The target was acyl carrier protein from Actinomycetes.

Target sequence: MEKTAVLAQLKEYLETEVLRDTAIELTDETPLLEWGILTSLMTAQLVGHIRESYGLYVPAEKVVGAHFRNLDSITDLVLELDGDPHARI

Starting antibody Fv, with VH and VL each numbered sequentially: VH: EVHLLESGGNLVQPGGSLRLSCAASGFVVKFFDMSWVRQAPGKGLEWVSGVQGNTDDTDYADAVKGRFTITRDNSKNTLYLQMNSLRAEDTAIYYCAKMVQSDIEFNGGSWGQGTLVTVSS VL: DIQMTQSPSSLSASVGDRVTITCQASQDISDYLAWYQQKPGKAPELRIYDGSSLDTGVPSRFSGSGSGTDFTFTISSLQPEDIATYYCQQYYTGRVTFGPGTKVDIK

The predicted pose of the binder on its target:
């Protein structure tokens, strides 16, 4: 799984599902929590999307601000989970 | 960083109209409670109108209801206030504000520098 | 609408003094109360939210307390740069309201 491809896919998901009626274009460092893009509900939906798209289980202890603050950190989490046999569904 | 910039304040005769704009950056206007707050010369802060984040629900102070309309354009990340049937008592600096909200995690308020509306015969 | 009152309407104090401003709501607003500082010719700036939480970068000499109907804003050691008018604001309802303001001056 390639970092640039995962980042682009997550970017498109958020821009399509959360930001669709806006002109906002996300960068890999856009502060998703502080800008109101990722609420608790939207984060749960994103976790579900990661499961559906990559077959990866995100442990509850990983659903924290350090992993979800921007696209770069979420992408790194996905790549970490992809390398973990226990995260495969 | 949050930034709000109001524009459209002008001198207008009683009965006239103005449209104020508030260009926002550093946050997505769609998700936050936004308000117009005014301050007449030498007076305190008076809430004028607001729109709730996520719901598009709007409300107005009694003094302006039926004359003013708040709108939010998410595609421009911009808040508007259409002011009709203006009166001398509407003379004020008008501030655009990202409001402090109940029960949100990244809570903070930010205000623009204001735009002056003068209604004078 | 929820009416807000403030006391005193103005005060003068010396540098280093403890300053206390009170705000009262016409009904229970939980802790949904903010304190703003407005310096002459400037926009208001948030200092305290949720009754007692400091906004980012606000000096620790500022504090807030209270819940329900009675709220207090305190400057523990007044500095020259604290000359301003201070407003409380409730956000318990979407129809927010402000207190009338308290003007703080240095003697």
């Amino acid at each position: 799984m390639e970092k640039t491809a995962v980042l682009a896919q997550l970017k498109e998901y958020l821009e399509t599902e959360v930001l669709r009626d806006t002109a906002i274009e996300l960068t890999d460092e856009t502060p998703l929590l502080e800008w109101g893009i990722l609420t608790s509900l939207m984060t749960a939906q994103l976790v579900g999307h990661i499961r559906e798209s990559y077959g990866l289980y995100v442990p509850a202890e990983k659903v924290v601000g350090a992993h979800f603050r921007n696209l770069d950190s979420i992408t790194d989490l996905v790549l970490e989970l992809d390398g973990d046999p226990h995260a495969r569904i | 960083e949050v930034h709000l910039l109001e524009s459209g304040g002008n001198l207008v005769q009683p009965g006239g109209s103005l449209r104020l704009s508030c260009a926002a950056s550093g946050f997505v206007v769609k998700f936050f409670d936004m308000s117009w707050v005014r301050q007449a010369p030498g007076k305190g802060l008076e809430w004028v109108s607001g729109v709730q984040g996520n719901t598009d629900d709007t409300d107005y102070a009694d003094a302006v209801k039926g004359r003013f309309t708040i709108t939010r354009d998410n595609s421009k990340n911009t808040l508007y206030l259409q002011m009709n049937s203006l009166r001398a008592e509407d003379t004020a600096i008008y501030y655009c504000a990202k409001m402090v909200q109940s029960d949100i995690e990244f809570n903070g308020g930010s205000w623009g520098q204001g735009t002056l509306v003068t209604v004078s015969s | 609408d929820i009416q807000m009152t403030q006391s005193p309407s103005s005060l003068s104090a010396s540098v280093g003094d403890r300053v206390t401003i009170t705000c009262q709501a016409s009904q229970d607003i939980s802790d949904y109360l903010a304190w703003y500082q407005q310096k002459p010719g400037k926009a208001p700036e948030l200092r305290i939210y949720d009754g007692s939480s400091l906004d980012t970068g606000v000096p620790s000499r500022f504090s807030g307390s209270g819940s329900g109907t009675d709220f207090t804003f305190t400057i523990s050691s007044l500095q020259p740069e604290d000359i301003a008018t201070y407003y409380c604001q409730q956000y318990y309802t979407g129809r927010v309201t402000f207190g009338p303001g308290t003007k703080v001056d240095i003697k």

The structures and binding effects described here, however plausible, were predicted and not measured.

## Mutant 1

Changing VH phenylalanine 106 to glycine, in CDR-H3, gave a predicted loss against the starting design. The ring had rested on target Leu33 and Glu34, whereas glycine only grazed Glu34. VH Glu105 now met both residues, bringing its negative charge close to that of target Glu34. Lost packing and charge repulsion probably both contributed. The starting design remained the baseline.

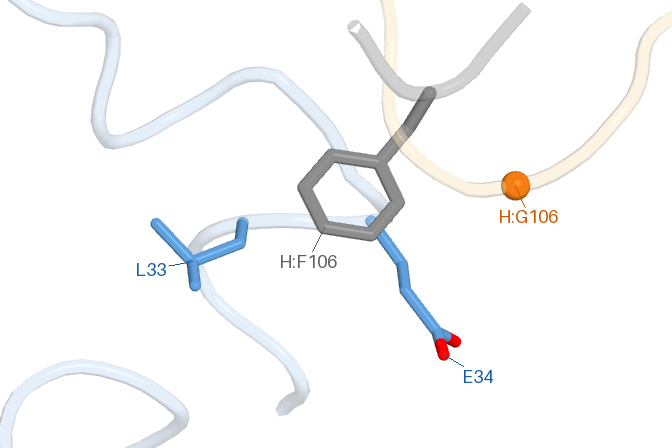
VH phenylalanine 106 to glycine beside target Leu33 and Glu34, with the old side chain gray, the new residue orange and the target blue. Here and below, any dashes link polar atoms that lie close in one sampled model; the description keeps to bonds found in a majority of the models.

## Mutant 2

This mutant combined VH phenylalanine 32 to alanine (CDR-H1), asparagine 54 to glycine (CDR-H2) and glutamate 105 to tryptophan (CDR-H3). It ranked far better and became the baseline.

VH Glu105 had made no lasting contact, but tryptophan lay against target Leu33, Thr39, Val63, Val64, Gly65 and Phe68 and hydrogen-bonded to Thr43. An indole suits such a patch, offering a broad nonpolar face and an NH donor. VH Ala32 gave up the old ring's packing on target Trp35 and Gly36, and VH position 54 engaged the target in neither form.

The binder also shifted: VH Phe27, Val28 and Asp103 gained contact with target Trp35, Ile24 and Thr39, respectively. VH Gly26 lost its backbone hydrogen bond to target Trp35, and VH Phe106 left target Leu33 and Glu34. The tryptophan was a plausible contributor, but no replacement was tested alone here.

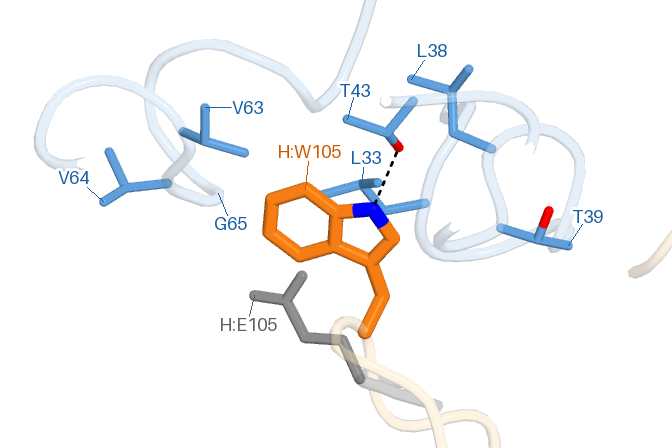
VH glutamate 105 to tryptophan among target Leu33, Thr39, Thr43 and Val63 to Gly65, with the old binder overlaid on the new pose.

## Mutant 3

With VH isoleucine 104 to threonine, in CDR-H3, predicted affinity fell sharply. Isoleucine had packed against target Ser40 and hydrogen-bonded to it through its own backbone; threonine held no stable contact. VH Asp103 also lost its packing on target Ser40, and VH Trp105 lost its bond to target Thr43 and its contact with Phe68. The smaller, more polar side chain may have unsettled the loop. Isoleucine was kept.

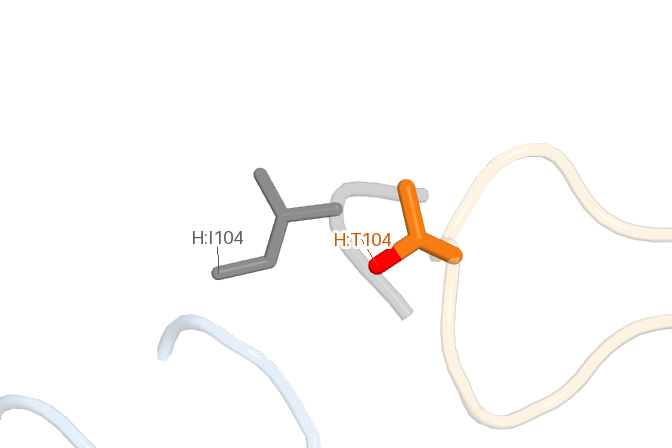
VH isoleucine 104 to threonine, with the old binder overlaid on the new pose.

## Mutant 4

The replacement of VH phenylalanine 31 to glutamine, in CDR-H1, brought a predicted gain. Phenylalanine had covered target Val18, Leu19, Gly36 and Ile37. Glutamine still touched target Val18 and Gly36, added Thr39 and hydrogen-bonded to the Ile37 backbone. An amide can satisfy exposed backbone groups as a phenyl ring cannot, which may explain the gain. VH Gln31 joined the baseline.

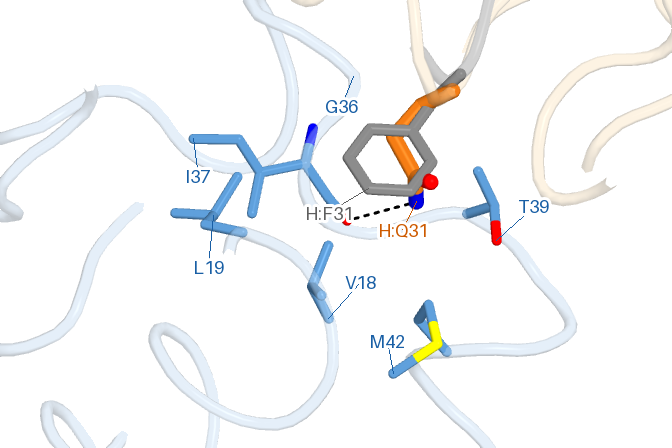
VH phenylalanine 31 to glutamine near target Val18, Leu19, Gly36, Ile37 and Thr39.

## Mutant 5

VH glycine 109 to alanine, in CDR-H3, ranked better and was carried forward. Neither residue made steady contact with the target, so contacts did not explain the gain. Alanine restricts backbone motion and might have steadied the loop.

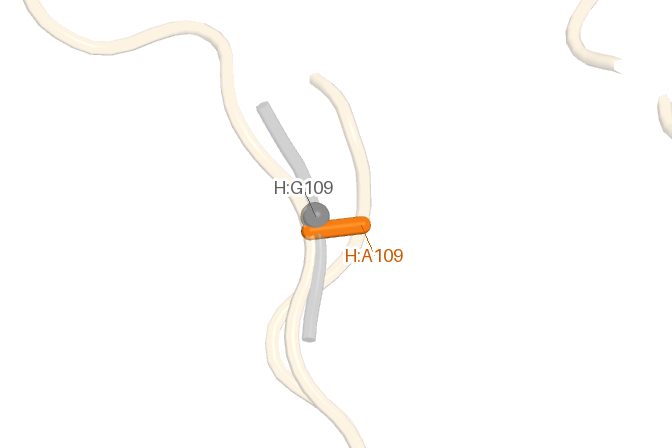
The site of VH glycine 109 to alanine.

## Mutant 6

VH glycine 26 to tyrosine (CDR-H1), tryptophan 105 to phenylalanine and phenylalanine 106 to threonine together caused a large predicted loss. VH Phe105 retained only target Leu33 and had no donor for Thr43. VH Phe106 had by now settled on target Trp35 and Gly36, whereas threonine merely brushed Leu33. VH Tyr26, like glycine, hardly reached target Glu34 and Trp35. Reduced CDR-H3 packing seemed the likeliest cause, though the effects were not separable. The baseline stood.

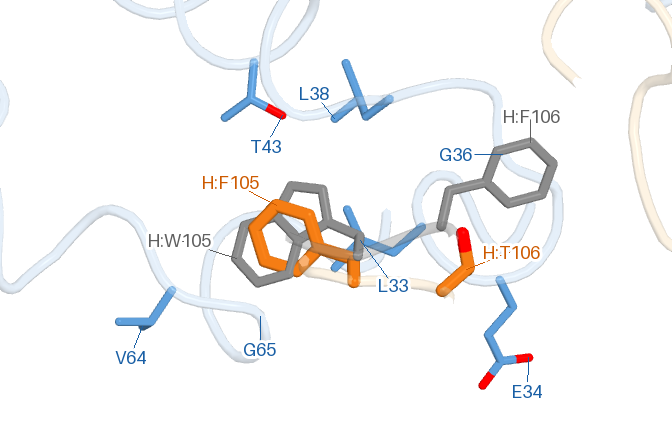
VH tryptophan 105 to phenylalanine and phenylalanine 106 to threonine near target Leu33, Gly36 and Thr43.

## Mutant 7

Reverting VH alanine 32 to phenylalanine made the design less likely to bind, by the model. Unlike alanine, the ring reached target Trp35 and Gly36, but VH Phe106 lost those same contacts. The two rings apparently competed for one surface. Alanine stayed.

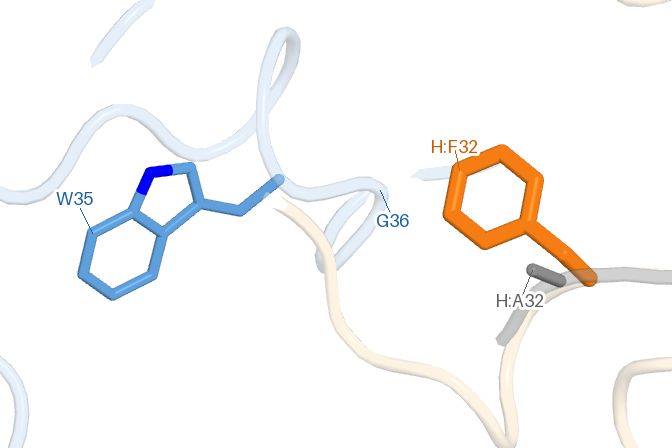
VH alanine 32 to phenylalanine beside target Trp35 and Gly36.

## Mutant 8

The mutant carrying VH isoleucine 104 to histidine ranked far worse and was set aside. Histidine leaned on target Thr39, giving up the packing and backbone hydrogen bond at Ser40. Farther away, VH Val28 came off target Leu19 and Trp35. As with threonine, a more polar residue of different shape seemed unable to hold the loop against target Ser40.

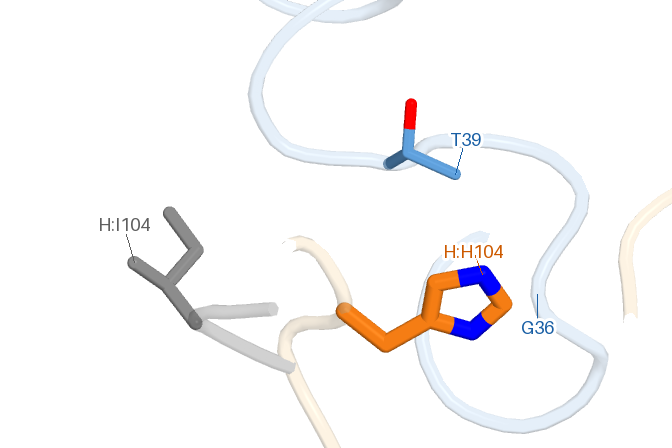
VH isoleucine 104 to histidine near target Gly36 and Thr39, with the old binder overlaid on the new pose.

## Mutant 9

After VH methionine 99 to glutamate, at the base of CDR-H3, predicted affinity fell. Neither side chain engaged the target, leaving no explanation in the contacts. A charge may have been poorly accommodated within the antibody itself. Methionine was retained.

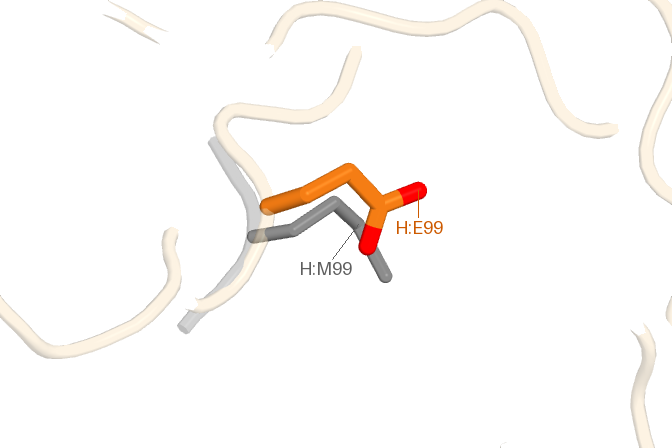
The site of VH methionine 99 to glutamate.

## Mutant 10

VH valine 28 to isoleucine (CDR-H1), tryptophan 105 to phenylalanine and phenylalanine 106 to tyrosine ranked far worse as a set. VH Ile28 kept the backbone bond to target Trp35 but no longer packed against it or Leu19. VH Phe105 touched target Leu33, Thr43, Val64 and Gly65, yet missed Thr39, Val63 and the Thr43 hydrogen bond. VH Tyr106 had no lasting contact. Chemically conservative replacements thus thinned the interface in both loops, and none was kept.

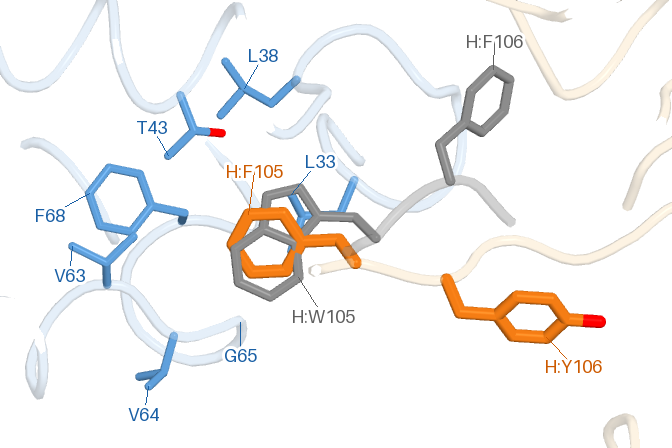
VH tryptophan 105 to phenylalanine and phenylalanine 106 to tyrosine near target Leu33, Thr43, Val64 and Phe68.

## Mutant 11

VH phenylalanine 106 to glutamine left predicted affinity about the same. Packing on target Trp35 and Gly36 gave way to hydrogen bonds with the Leu33 and Glu34 backbone. VH Val28 lost its packing on target Leu19 and Trp35, and VH Gln31, bonded to the target's Gly36 backbone in this baseline, switched to Ile37. The new polar contacts probably offset the lost packing. The baseline kept phenylalanine.

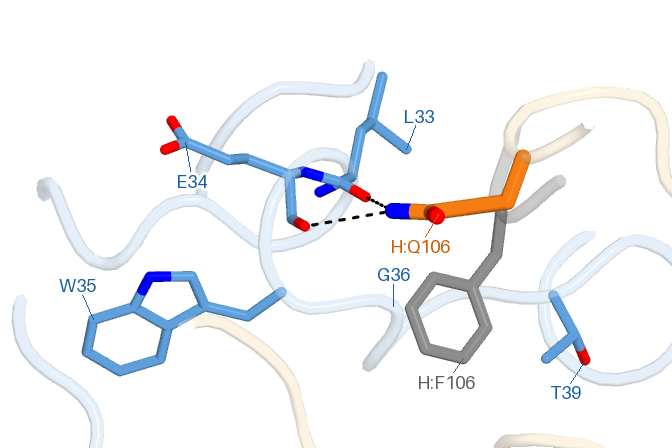
VH phenylalanine 106 to glutamine along target Leu33 to Gly36.

## Mutant 12

Combining VH alanine 32 to phenylalanine, aspartate 57 to asparagine (CDR-H2) and methionine 99 to glutamate produced a large predicted loss. VH Phe32 again met target Trp35 and Gly36, while the other two positions stayed off the interface. VH Asp103 and Ile104 lost hydrogen bonds to target Ser40. The replacements at VH 32 and 99 had each ranked worse alone, so their costs may have accumulated; the role of VH Asn57 was unresolved. The baseline was unchanged.

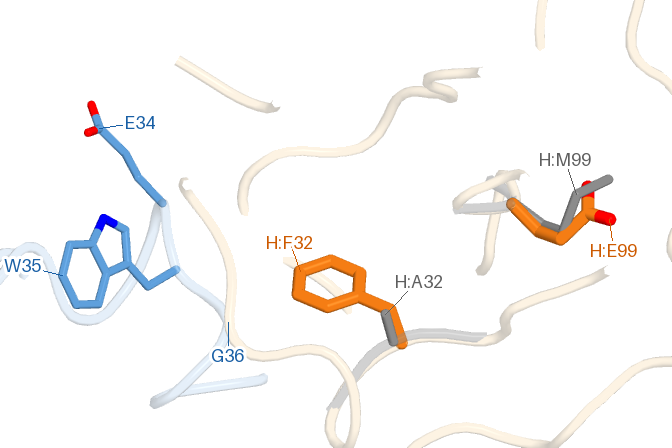
VH alanine 32 to phenylalanine and methionine 99 to glutamate, with target Glu34, Trp35 and Gly36.

## Mutant 13

With VH phenylalanine 27 to leucine (CDR-H1), tryptophan 105 to phenylalanine and phenylalanine 106 to serine, the model judged binding far less likely. VH Leu27 only skimmed target Trp35, where the ring had packed, and VH Ser106 held no contact. VH Phe105 again lacked target Thr39, Val63 and the Thr43 hydrogen bond. Its recurrence in large losses suggested that the indole mattered, although other replacements always accompanied it. The mutant was dropped.

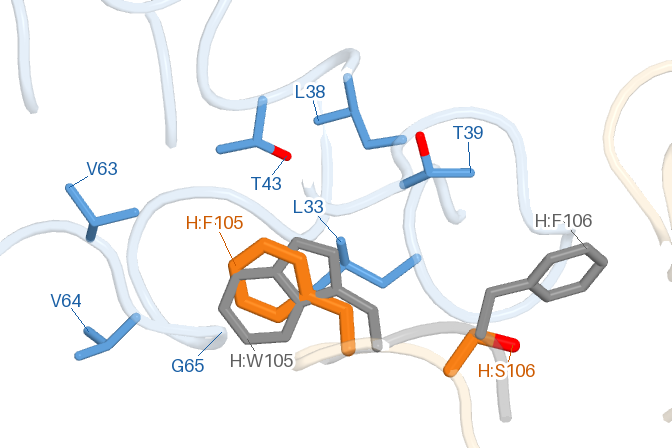
VH tryptophan 105 to phenylalanine and phenylalanine 106 to serine near target Leu33, Thr39, Thr43 and Val63.

## Mutant 14

For VH aspartate 103 to glycine, in CDR-H3, predicted affinity fell steeply. Aspartate had sat against target Thr39 and Ser40, hydrogen-bonding to both the backbone and side chain of Ser40. Glycine bonded there through its own backbone but lost the packing, and VH Ile104 lost its bond to the same serine. A carboxylate suits the exposed NH groups and hydroxyl near the start of a helix, and probably anchored the loop there. Aspartate remained.

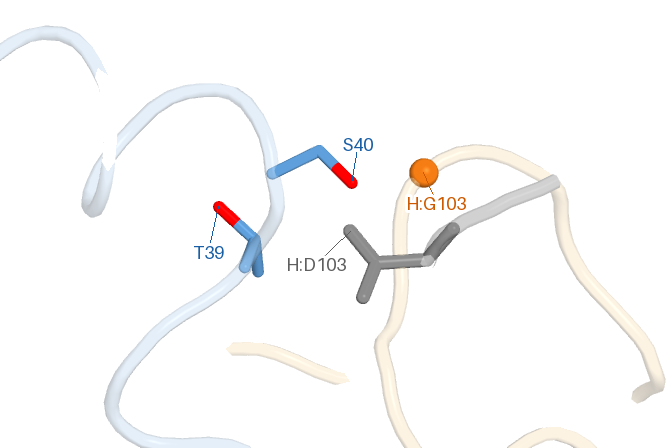
VH aspartate 103 to glycine beside target Thr39 and Ser40.

## Mutant 15

This mutant carried VH glycine 26 to tyrosine, valine 28 to methionine and aspartate 103 to asparagine, and it ranked far worse. VH Tyr26 gained packing on target Trp35 while VH Met28 lost it. VH Asn103, like glycine before it, bonded to target Ser40 only through its own backbone, and VH Ile104 again lost its bond there. The parallel hinted that a neutral amide could not stand in for the carboxylate, though that change was not isolated. The baseline held.

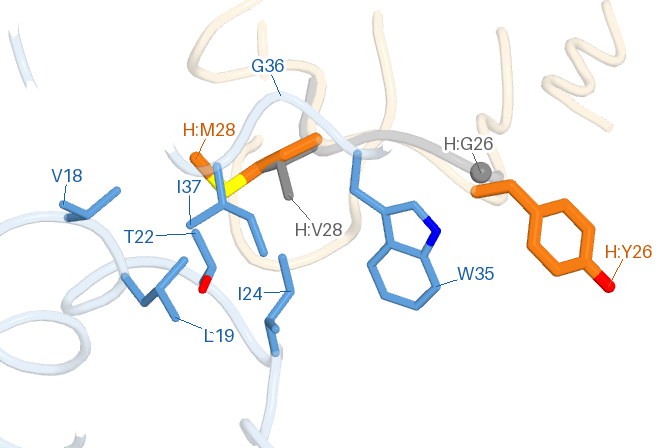
VH valine 28 to methionine and glycine 26 to tyrosine near target Leu19, Ile24, Trp35 and Ile37.

## Mutant 16

VH glycine 26 to isoleucine, glutamine 31 to leucine and isoleucine 104 to leucine gave a large predicted loss and were not adopted. VH Ile26 gained packing and a backbone hydrogen bond at target Trp35, but VH Phe27 and Val28 lost their hold on it. VH Leu31 touched target Val18 and Ile37 without glutamine's hydrogen bond. VH Leu104 left target Ser40, suggesting that shape mattered there as well as hydrophobicity, though no single replacement could be blamed.

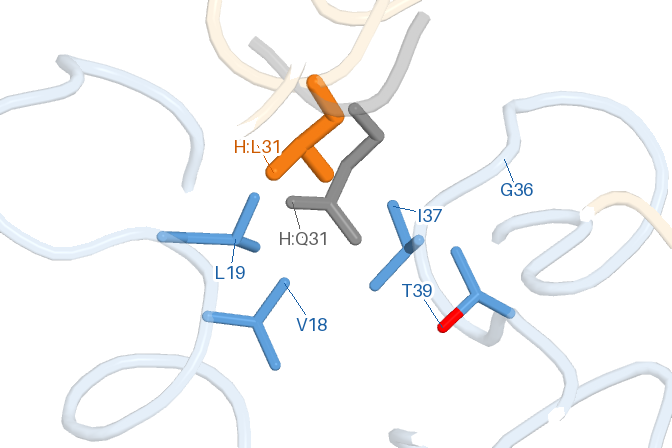
VH glutamine 31 to leucine near target Val18, Gly36 and Ile37.

## What the predictions favored

The best design was mutant 5, which carried VH Gln31, Ala32, Gly54, Trp105 and Ala109. It ranked far better than the start, with a confidently predicted interface.

Final sequence: VH: EVHLLESGGNLVQPGGSLRLSCAASGFVVKQADMSWVRQAPGKGLEWVSGVQGGTDDTDYADAVKGRFTITRDNSKNTLYLQMNSLRAEDTAIYYCAKMVQSDIWFNGASWGQGTLVTVSS VL: DIQMTQSPSSLSASVGDRVTITCQASQDISDYLAWYQQKPGKAPELRIYDGSSLDTGVPSRFSGSGSGTDFTFTISSLQPEDIATYYCQQYYTGRVTFGPGTKVDIK

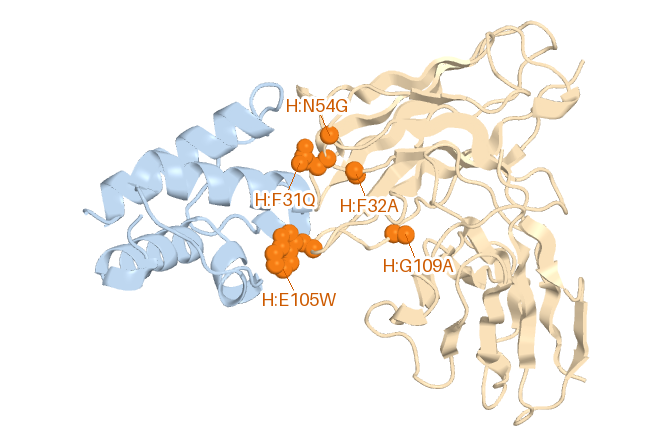
The whole final complex, with the target pale blue, the binder pale orange and side chains differing from the start as orange spheres.

VH carried the modelled interface. In CDR-H3, the predictions favored a carboxylate at 103 and isoleucine at 104 against target Ser40, followed by a large aromatic hydrogen-bond donor, Trp105, spanning target Leu33, Thr39, Thr43 and Val63 to Gly65. VH position 106 accepted either phenylalanine for packing or glutamine for bonding to the target backbone.

In CDR-H1, they favored a polar amide at 31 beside target Gly36 and Ile37. VH Phe27 lay on target Trp35, and the compact VH Val28 fitted among target Leu19, Ile24, Trp35 and Ile37, though neither was varied alone. Target Asp21 formed a salt bridge with VH Lys30 and hydrogen bonds with VH framework Asn74 and Ser75, none of which was varied.

Away from direct contact, alanine was preferred at VH 32 and 109. The predictions disfavored a competing ring at VH 32, glutamate at VH 99, glycine at VH 106 in the starting pose, combinations that shrank VH Trp105, and replacements that loosened the hold on target Ser40.